# Shaping a minibinder against an ECF sigma factor

Our target is an RNA polymerase sigma-70 factor of the ECF subfamily, from Chitinophaga. The site spreads across several of its helices, where hydrophobic side chains lie among many lysines and arginines.

Here is the target: MEDLLAAIKSGDHSALEQLYDAWHGRLYGYFYKKTSSKYLSEELVQIAFIKLWNSRHQLSTNWPLEVQLLRIMKTSLIDLLRKEVRDAKAYQLYNQHISQVAPTQQTEDFSNEQLQIVEKVMEAMPPVRKKVFHLSRYRGLSHKQIAIELAISPKTVENHITQALKQLRHLLK

And here is our starting binder, with 67 residues and three helices: SLEEAQKTMRKIKKQADAVVEKMEKRGSITLEDAKELKRLIPKAYSAIELHVFSDSDEEDLRIIMGQ

The predicted pose of the binder on its target:
């Protein structure tokens, strides 16, 4: 059942509308479970479908559509939550201070700077663990695919993901 | 776990709000205030990642597939 995927990939707006009609409620339910907010959930559904359309050329006919949708949904959620951090008064006051300390031209893409901070924390991970986490969470490879690519067992892949999440949790303490 | 990540996010917000309240009472921004906020921002981003990725993809797929 990938005719709809192929049509979306080729730029067919009617195919996108069909997907929206069939799936927007499922996306809303996922986002509501994650945010407990009707407003954010409605916004996230729109953001996710806009992302899907804008990245349609990167969609793969070799993977189930629902797996690719889940990846887009998770990145939409991360983006929105990061935007809320950027909009917070604490973040604005931090930016005000950093501008005073570094008065040179600020091509302020603070999201990029914060991504670098998170990536610096991840750089402290063993190289294999960092690669496993990236392939799983941002490239969407299955544990089996990662295991094949890195020549390690699927159980080892799972353990690295668990430890990566534990390291991120430790940063919060 | 998802519940643990949510608790951590609320804790970080409370800490950031406390810094903001201090800055508003003082009427100025100090270097110490900025250092505290710089410490909290990466924690907020980590909590977001944990919140989003704490469940397995199989569990999340089950949710959106209605099972």
């Amino acid at each position: 059942m990938e005719d709809l995927l192929a049509a979306i990939k080729s730029g067919d707006h009617s195919a996108l509308e069909q997907l929206y009609d069939a799936w927007h409620g499922r996306l809303y339910g996922y986002f509501y479970k994650k945010t407990s907010s009707k407003y954010l959930s409605e916004e996230l559904v729109q953001i996710a479908f806009i992302k899907l359309w804008n990245s349609r050329h990167q969609l793969s006919t070799n993977w189930p559509l629902e797996v690719q949708l889940l990846r887009i949904m998770k990145t939409s959620l991360i983006d929105l939550l990061r935007k809320e951090v950027r909009d917070a008064k604490a973040y604005q006051l931090y930016n005000q201070h950093i501008s005073q300390v570094a008065p040179t031209q600020q091509t302020e893409d603070f999201s990029n700077e914060q991504l670098q901070i998170v990536e610096k924390v991840m750089e402290a991970m063993p190289p294999v663990r960092k690669k496993v986490f990236h392939l799983s969470r941002y490239r969407g490879l299955s544990h089996k695919q990662i295991a094949i690519e890195l020549a390690i067992s699927p159980k080892t892949v799972e353990n690295h993901i668990t430890q990566a999440l534990k390291q991120l949790r430790h940063l919060l303490k | 776990s998802l519940e643990e990540a949510q608790k951590t996010m609320r804790k970080i917000k409370k800490q950031a709000d406390a810094v903001v309240e201090k800055m508003e009472k003082r009427g100025s921004i100090t270097l110490e205030d900025a250092k505290e906020l710089k410490r909290l921002i990466p924690k907020a981003y980590s909590a977001i990642e944990l919140h989003v990725f704490s469940d397995s993809d199989e569990e999340d797929l089950r949710i959106i597939m209605g099972q």

Every structure and outcome here is computed, and none is measured. We judge each mutant against the best design so far, from which it is made.

## 1. P42D

We begin in the binder's second helix with P42D, which is predicted to improve binding greatly. Pro42 rests against the target's Ile117, whereas Asp42 has no stable partner, so its own contacts don't explain the gain. Proline strains helices, and removing it may help this one sit properly. We carry P42D forward.

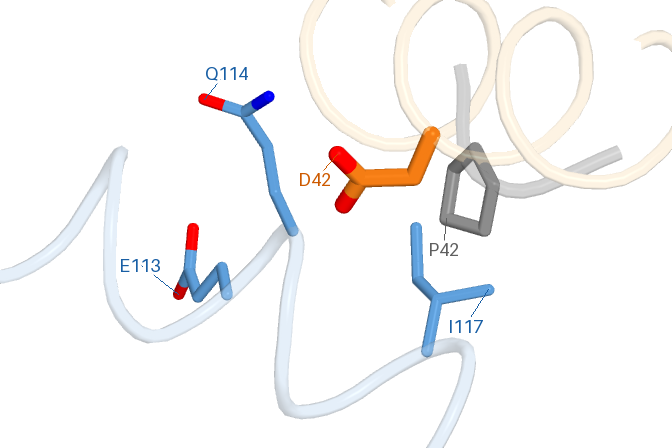
P42D near target Glu113, Gln114 and Ile117, with the old side chain gray, the new one orange and target residues blue. Only one of the repeated predictions is pictured each time, with dashes for its possible hydrogen bonds; only those that persist from model to model count as bonds in the text.

## 2. L2I

Next comes L2I, in the first helix, and the mutant is expected to be a much weaker binder. Leu2 lies against target Lys34, Thr35 and Ser36; Ile2 keeps Lys34 but trades the others for Leu77. Isoleucine is the same size but branches closer to the backbone, so shape seems to matter here.

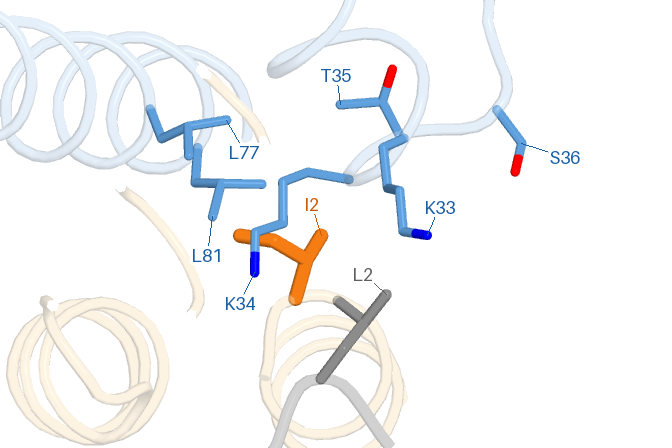
L2I beside target Lys34, Thr35, Ser36 and Leu77.

## 3. I29L, L37K and L50F

Now combine I29L, in a loop, with L37K and L50F, in the second helix. This mutant underperforms badly in silico. Originally, Ile29 meets target His97, Leu37 meets Ala90 and Tyr94, and Leu50 meets Leu168, Arg169 and Leu172. Afterward, the binder cannot be placed reliably. Charge or extra bulk at hydrophobic contacts could be responsible, but we can't single out an edit.

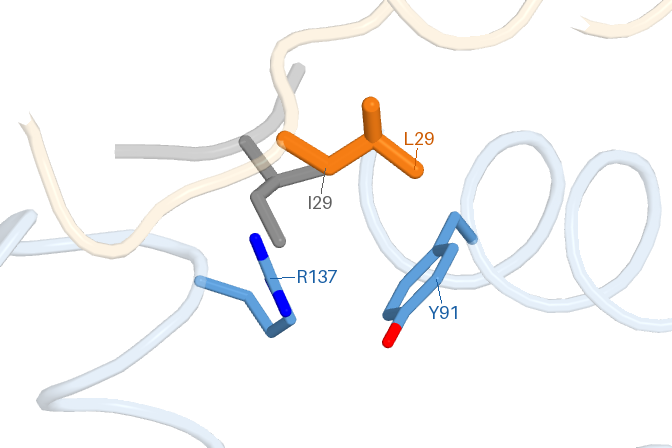
I29L, with the old binder overlaid on the new pose and target Tyr91 and Arg137 drawn.

## 4. Q6T, V20Q and Y45Q

Together, Q6T, V20Q and Y45Q are predicted to weaken binding sharply. In the first helix, Gln6 only grazes the target, while Val20 sits against its Lys89, Ala90 and Leu93. In the second, Tyr45 covers target Arg82 and Val85. The mutant's placement is too uncertain to read, though swapping packing surfaces for polar glutamine is a plausible cost.

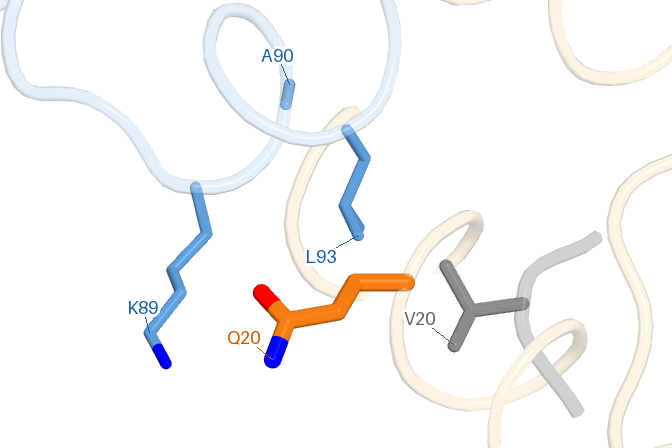
V20Q with target Lys89, Ala90 and Leu93.

## 5. A5F

What about A5F, in the first helix? It is predicted to strengthen binding. Alanine makes no lasting contact, but phenylalanine reaches the target's Leu81, probably burying hydrophobic surface that a methyl group leaves open. A5F joins P42D.

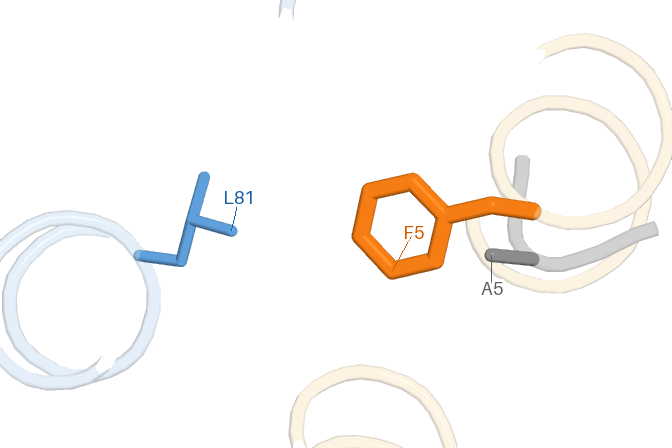
A5F next to target Leu81.

## 6. L2K, R39E and D60E

With L2K, R39E and D60E, one in each helix, we expect a far weaker binder. Lys2 gives up leucine's packing for a hydrogen bond to target Ser36. Position 39 has no steady partner either way. Glu60 forms salt bridges with target Lys34 and Lys74 but loses Tyr30. Given L2I, we might suspect position 2, although this mutant doesn't isolate it.

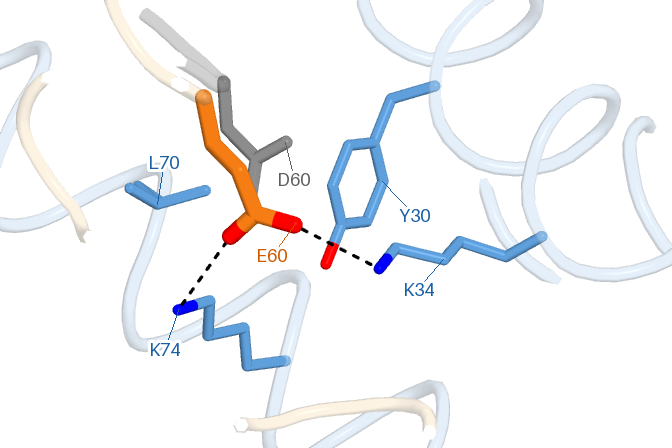
D60E among target Tyr30, Lys34, Leu70 and Lys74.

## 7. I48M, S54D and I64L

Take I48M and S54D in the second helix, plus I64L in the third: the combination underperforms in silico. Met48 exchanges target Ile78 for Val85, and Leu64 exchanges target Tyr30 for Leu27. Asp54 gains a salt bridge to target Arg169, where serine only brushed Leu165. Perhaps the disturbed packing outweighs that new pairing.

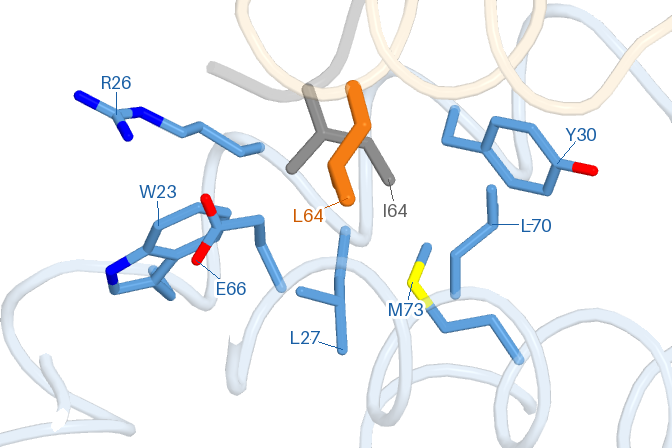
I64L with target Trp23, Arg26, Leu27, Tyr30 and Met73.

## 8. E49K

E49K reverses a charge in the second helix and is predicted to impair binding. Glu49 makes a salt bridge with target Arg82 and a hydrogen bond to Tyr138. Lysine loses both and leans on target Val118. A positive charge is probably unwelcome so near an arginine.

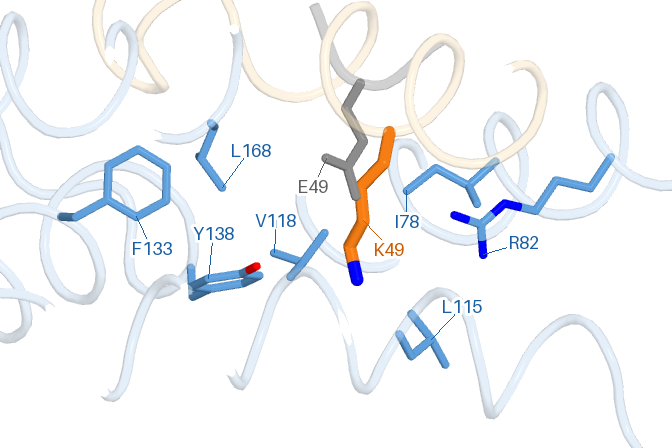
E49K near target Arg82, Val118 and Tyr138.

## 9. K35E

The opposite reversal in that helix, K35E, leaves predicted binding about the same. Neither side chain steadily engages the target, which may be why the charge matters so little. We keep Lys35.

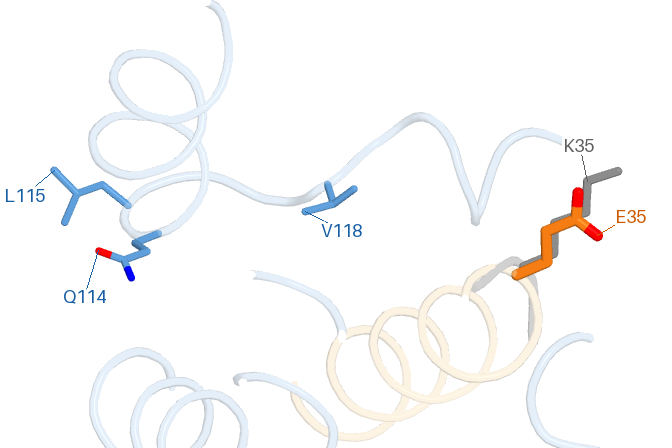
K35E with target Gln114, Leu115 and Val118.

## 10. M23I, S46I and F53M

Here M23I, in the first helix, comes with S46I and F53M, in the second, and the mutant outperforms the best design so far in silico. Position 23 stays on target Leu93. Where Ser46 scarcely reaches the target, Ile46 nestles against its Ile117, Leu168, Leu171 and Leu172. Met53 retains target Lys74 and Ile78 but lets go of Phe133, Arg137 and Tyr138.

Filling the hydrophobic patch opposite position 46 is an attractive explanation, but the credit belongs to the set. We carry all three forward.

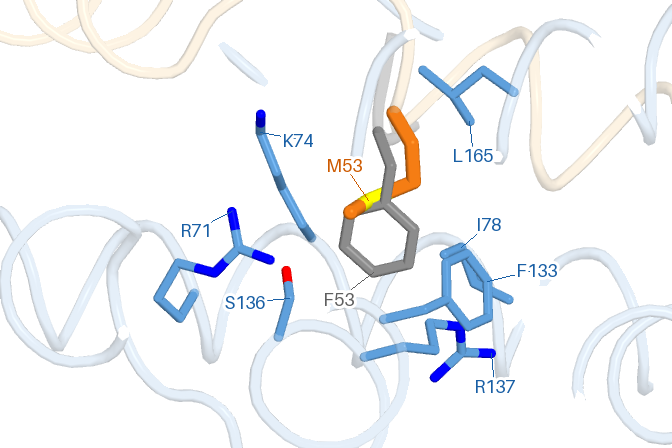
F53M beside target Lys74, Ile78, Phe133 and Arg137.

## 11. L37Y

L37Y, in the second helix, makes little difference in silico. Leucine touches target Ala90 and Tyr94. Tyrosine keeps Tyr94 and shifts to target Tyr91, hydrogen bonding to its backbone. The gains and losses appear to balance, and Leu37 stays.

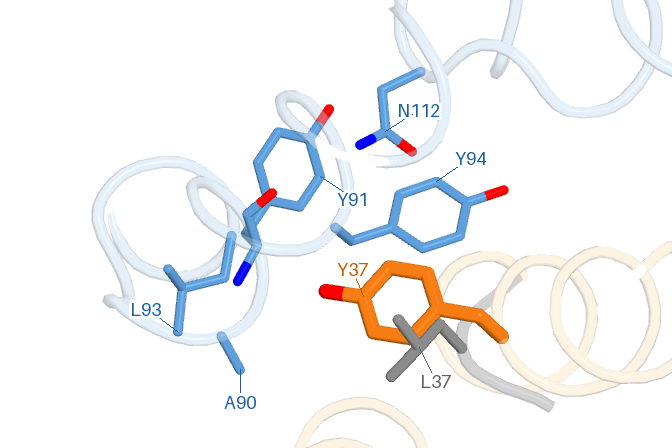
L37Y near target Ala90, Tyr91 and Tyr94.

## 12. L37I

At the same position, L37I is expected to bind about as well as the best design so far. Isoleucine meets target Ala90 and Tyr94 just as leucine does. We keep leucine, but notice that the swap so costly at position 2 is tolerated here.

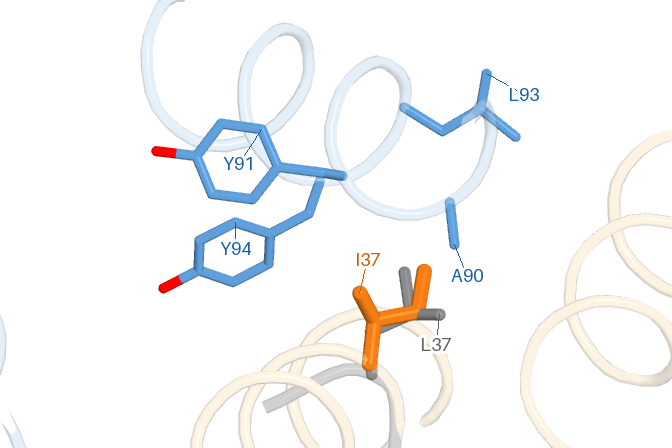
L37I with target Ala90, Tyr91, Leu93 and Tyr94.

## 13. L50D

Farther along that helix, L50D is predicted to weaken binding. Leu50 lies against target Leu165, Leu168, Arg169 and Leu172. Aspartate forms a salt bridge with the arginine but loses the leucines, suggesting that hydrophobic cover is worth more here than a charge pair.

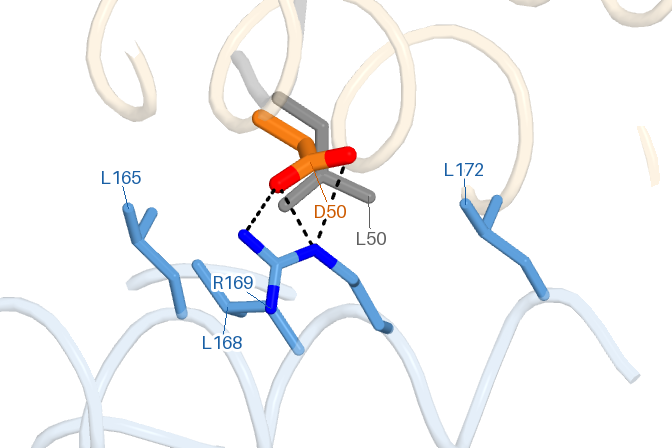
L50D among target Leu165, Leu168, Arg169 and Leu172.

## 14. D42Y, A44L and M65E

D42Y and A44L in the second helix, with M65E in the third, give a mutant that underperforms in silico. Asp42 by now touches target Ile117; tyrosine adds Phe110, Glu113 and Gln114. Position 44 stays on target Val85. Glu65 loses methionine's contact with target Trp23 and sits near Glu66. That repulsion may offset any benefit from tyrosine, though we can't separate the edits.

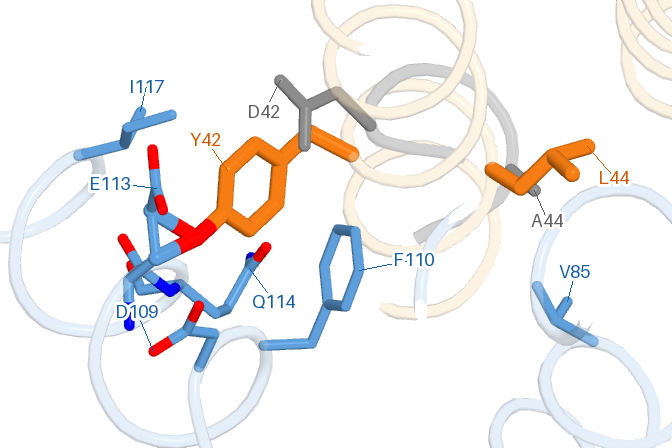
D42Y and A44L with target Val85, Phe110, Glu113, Gln114 and Ile117.

## 15. E49Y

We return to position 49 with E49Y, and predicted binding is essentially unchanged. Glutamate's salt bridges to target Arg82 and Arg137 disappear. Tyrosine keeps target Val118, adds Phe133 and Leu168, and hydrogen bonds to Tyr138. So packing can apparently replace the bridges, which supports the idea that lysine's trouble is its charge. Glu49 remains.

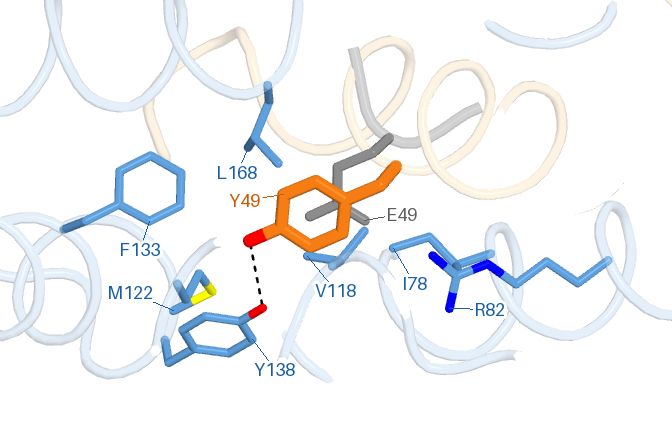
E49Y beside target Arg82, Val118, Phe133, Tyr138 and Leu168.

## 16. Y45W, M53Y and L61R

Consider Y45W and M53Y in the second helix, with L61R in the third: they are predicted to impair binding. Trp45 adds target Arg86 and Leu115, and Tyr53 adds target Arg137. Arg61 leaves target Glu66 and Val67 and hydrogen bonds to the backbone of Gly140 and Leu141. Meanwhile, the binder's Asp55 loses its links to target Lys34 and Lys74, so the larger side chains may unsettle their neighbors.

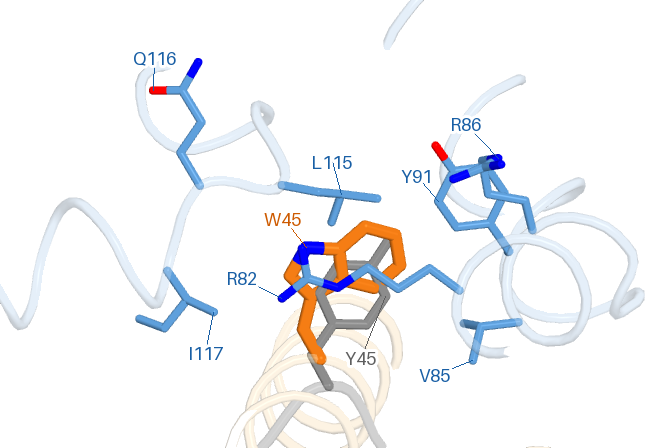
Y45W near target Arg82, Val85, Arg86, Leu115 and Ile117.

## What this target wants

The best design overall is mutant 10, carrying A5F, M23I, P42D, S46I and F53M. It far outperforms the start in silico, and its interface is predicted with confidence.

Here is its sequence: SLEEFQKTMRKIKKQADAVVEKIEKRGSITLEDAKELKRLIDKAYIAIELHVMSDSDEEDLRIIMGQ

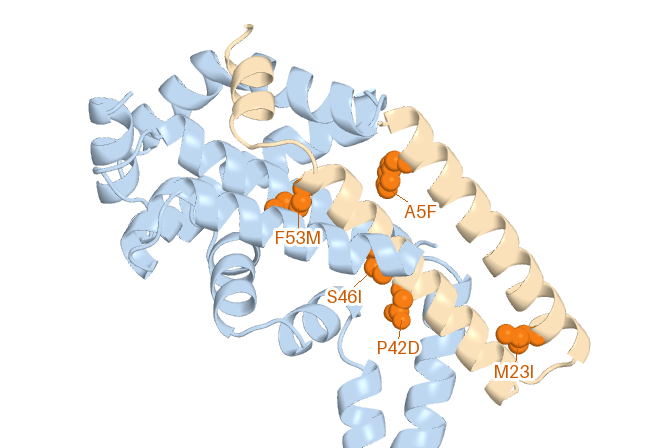
The whole final complex, with the target pale blue, the binder pale orange and side chains that differ from the start as orange spheres.

The predictions favor a second helix that has no proline at 42 and presents a broad hydrophobic face. Its Ile46 and Leu50 cover the target's leucine-rich final helix, while Tyr45, Ile48, Val52 and Met53 line the target stretch from Lys74 to Val85. Binder position 37 accepts leucine, isoleucine or tyrosine, and position 49 takes glutamate for salt bridges or tyrosine for packing.

On the first helix, they favor leucine at 2 and phenylalanine at 5. At the other end, the best design keeps hydrophobic Leu61, Ile64 and Met65, and pairs Asp55, Asp57 and Asp60 with the target's basic side chains, although none of these is tested alone.

The predictions argue against lysine at 49, aspartate at 50 and isoleucine at 2. Less certainly, because the edits come in groups, they discourage polar replacements at 20, 37, 45 and 65. Overall, they favor reaching the target's hydrophobic patches while preserving the packing already in place.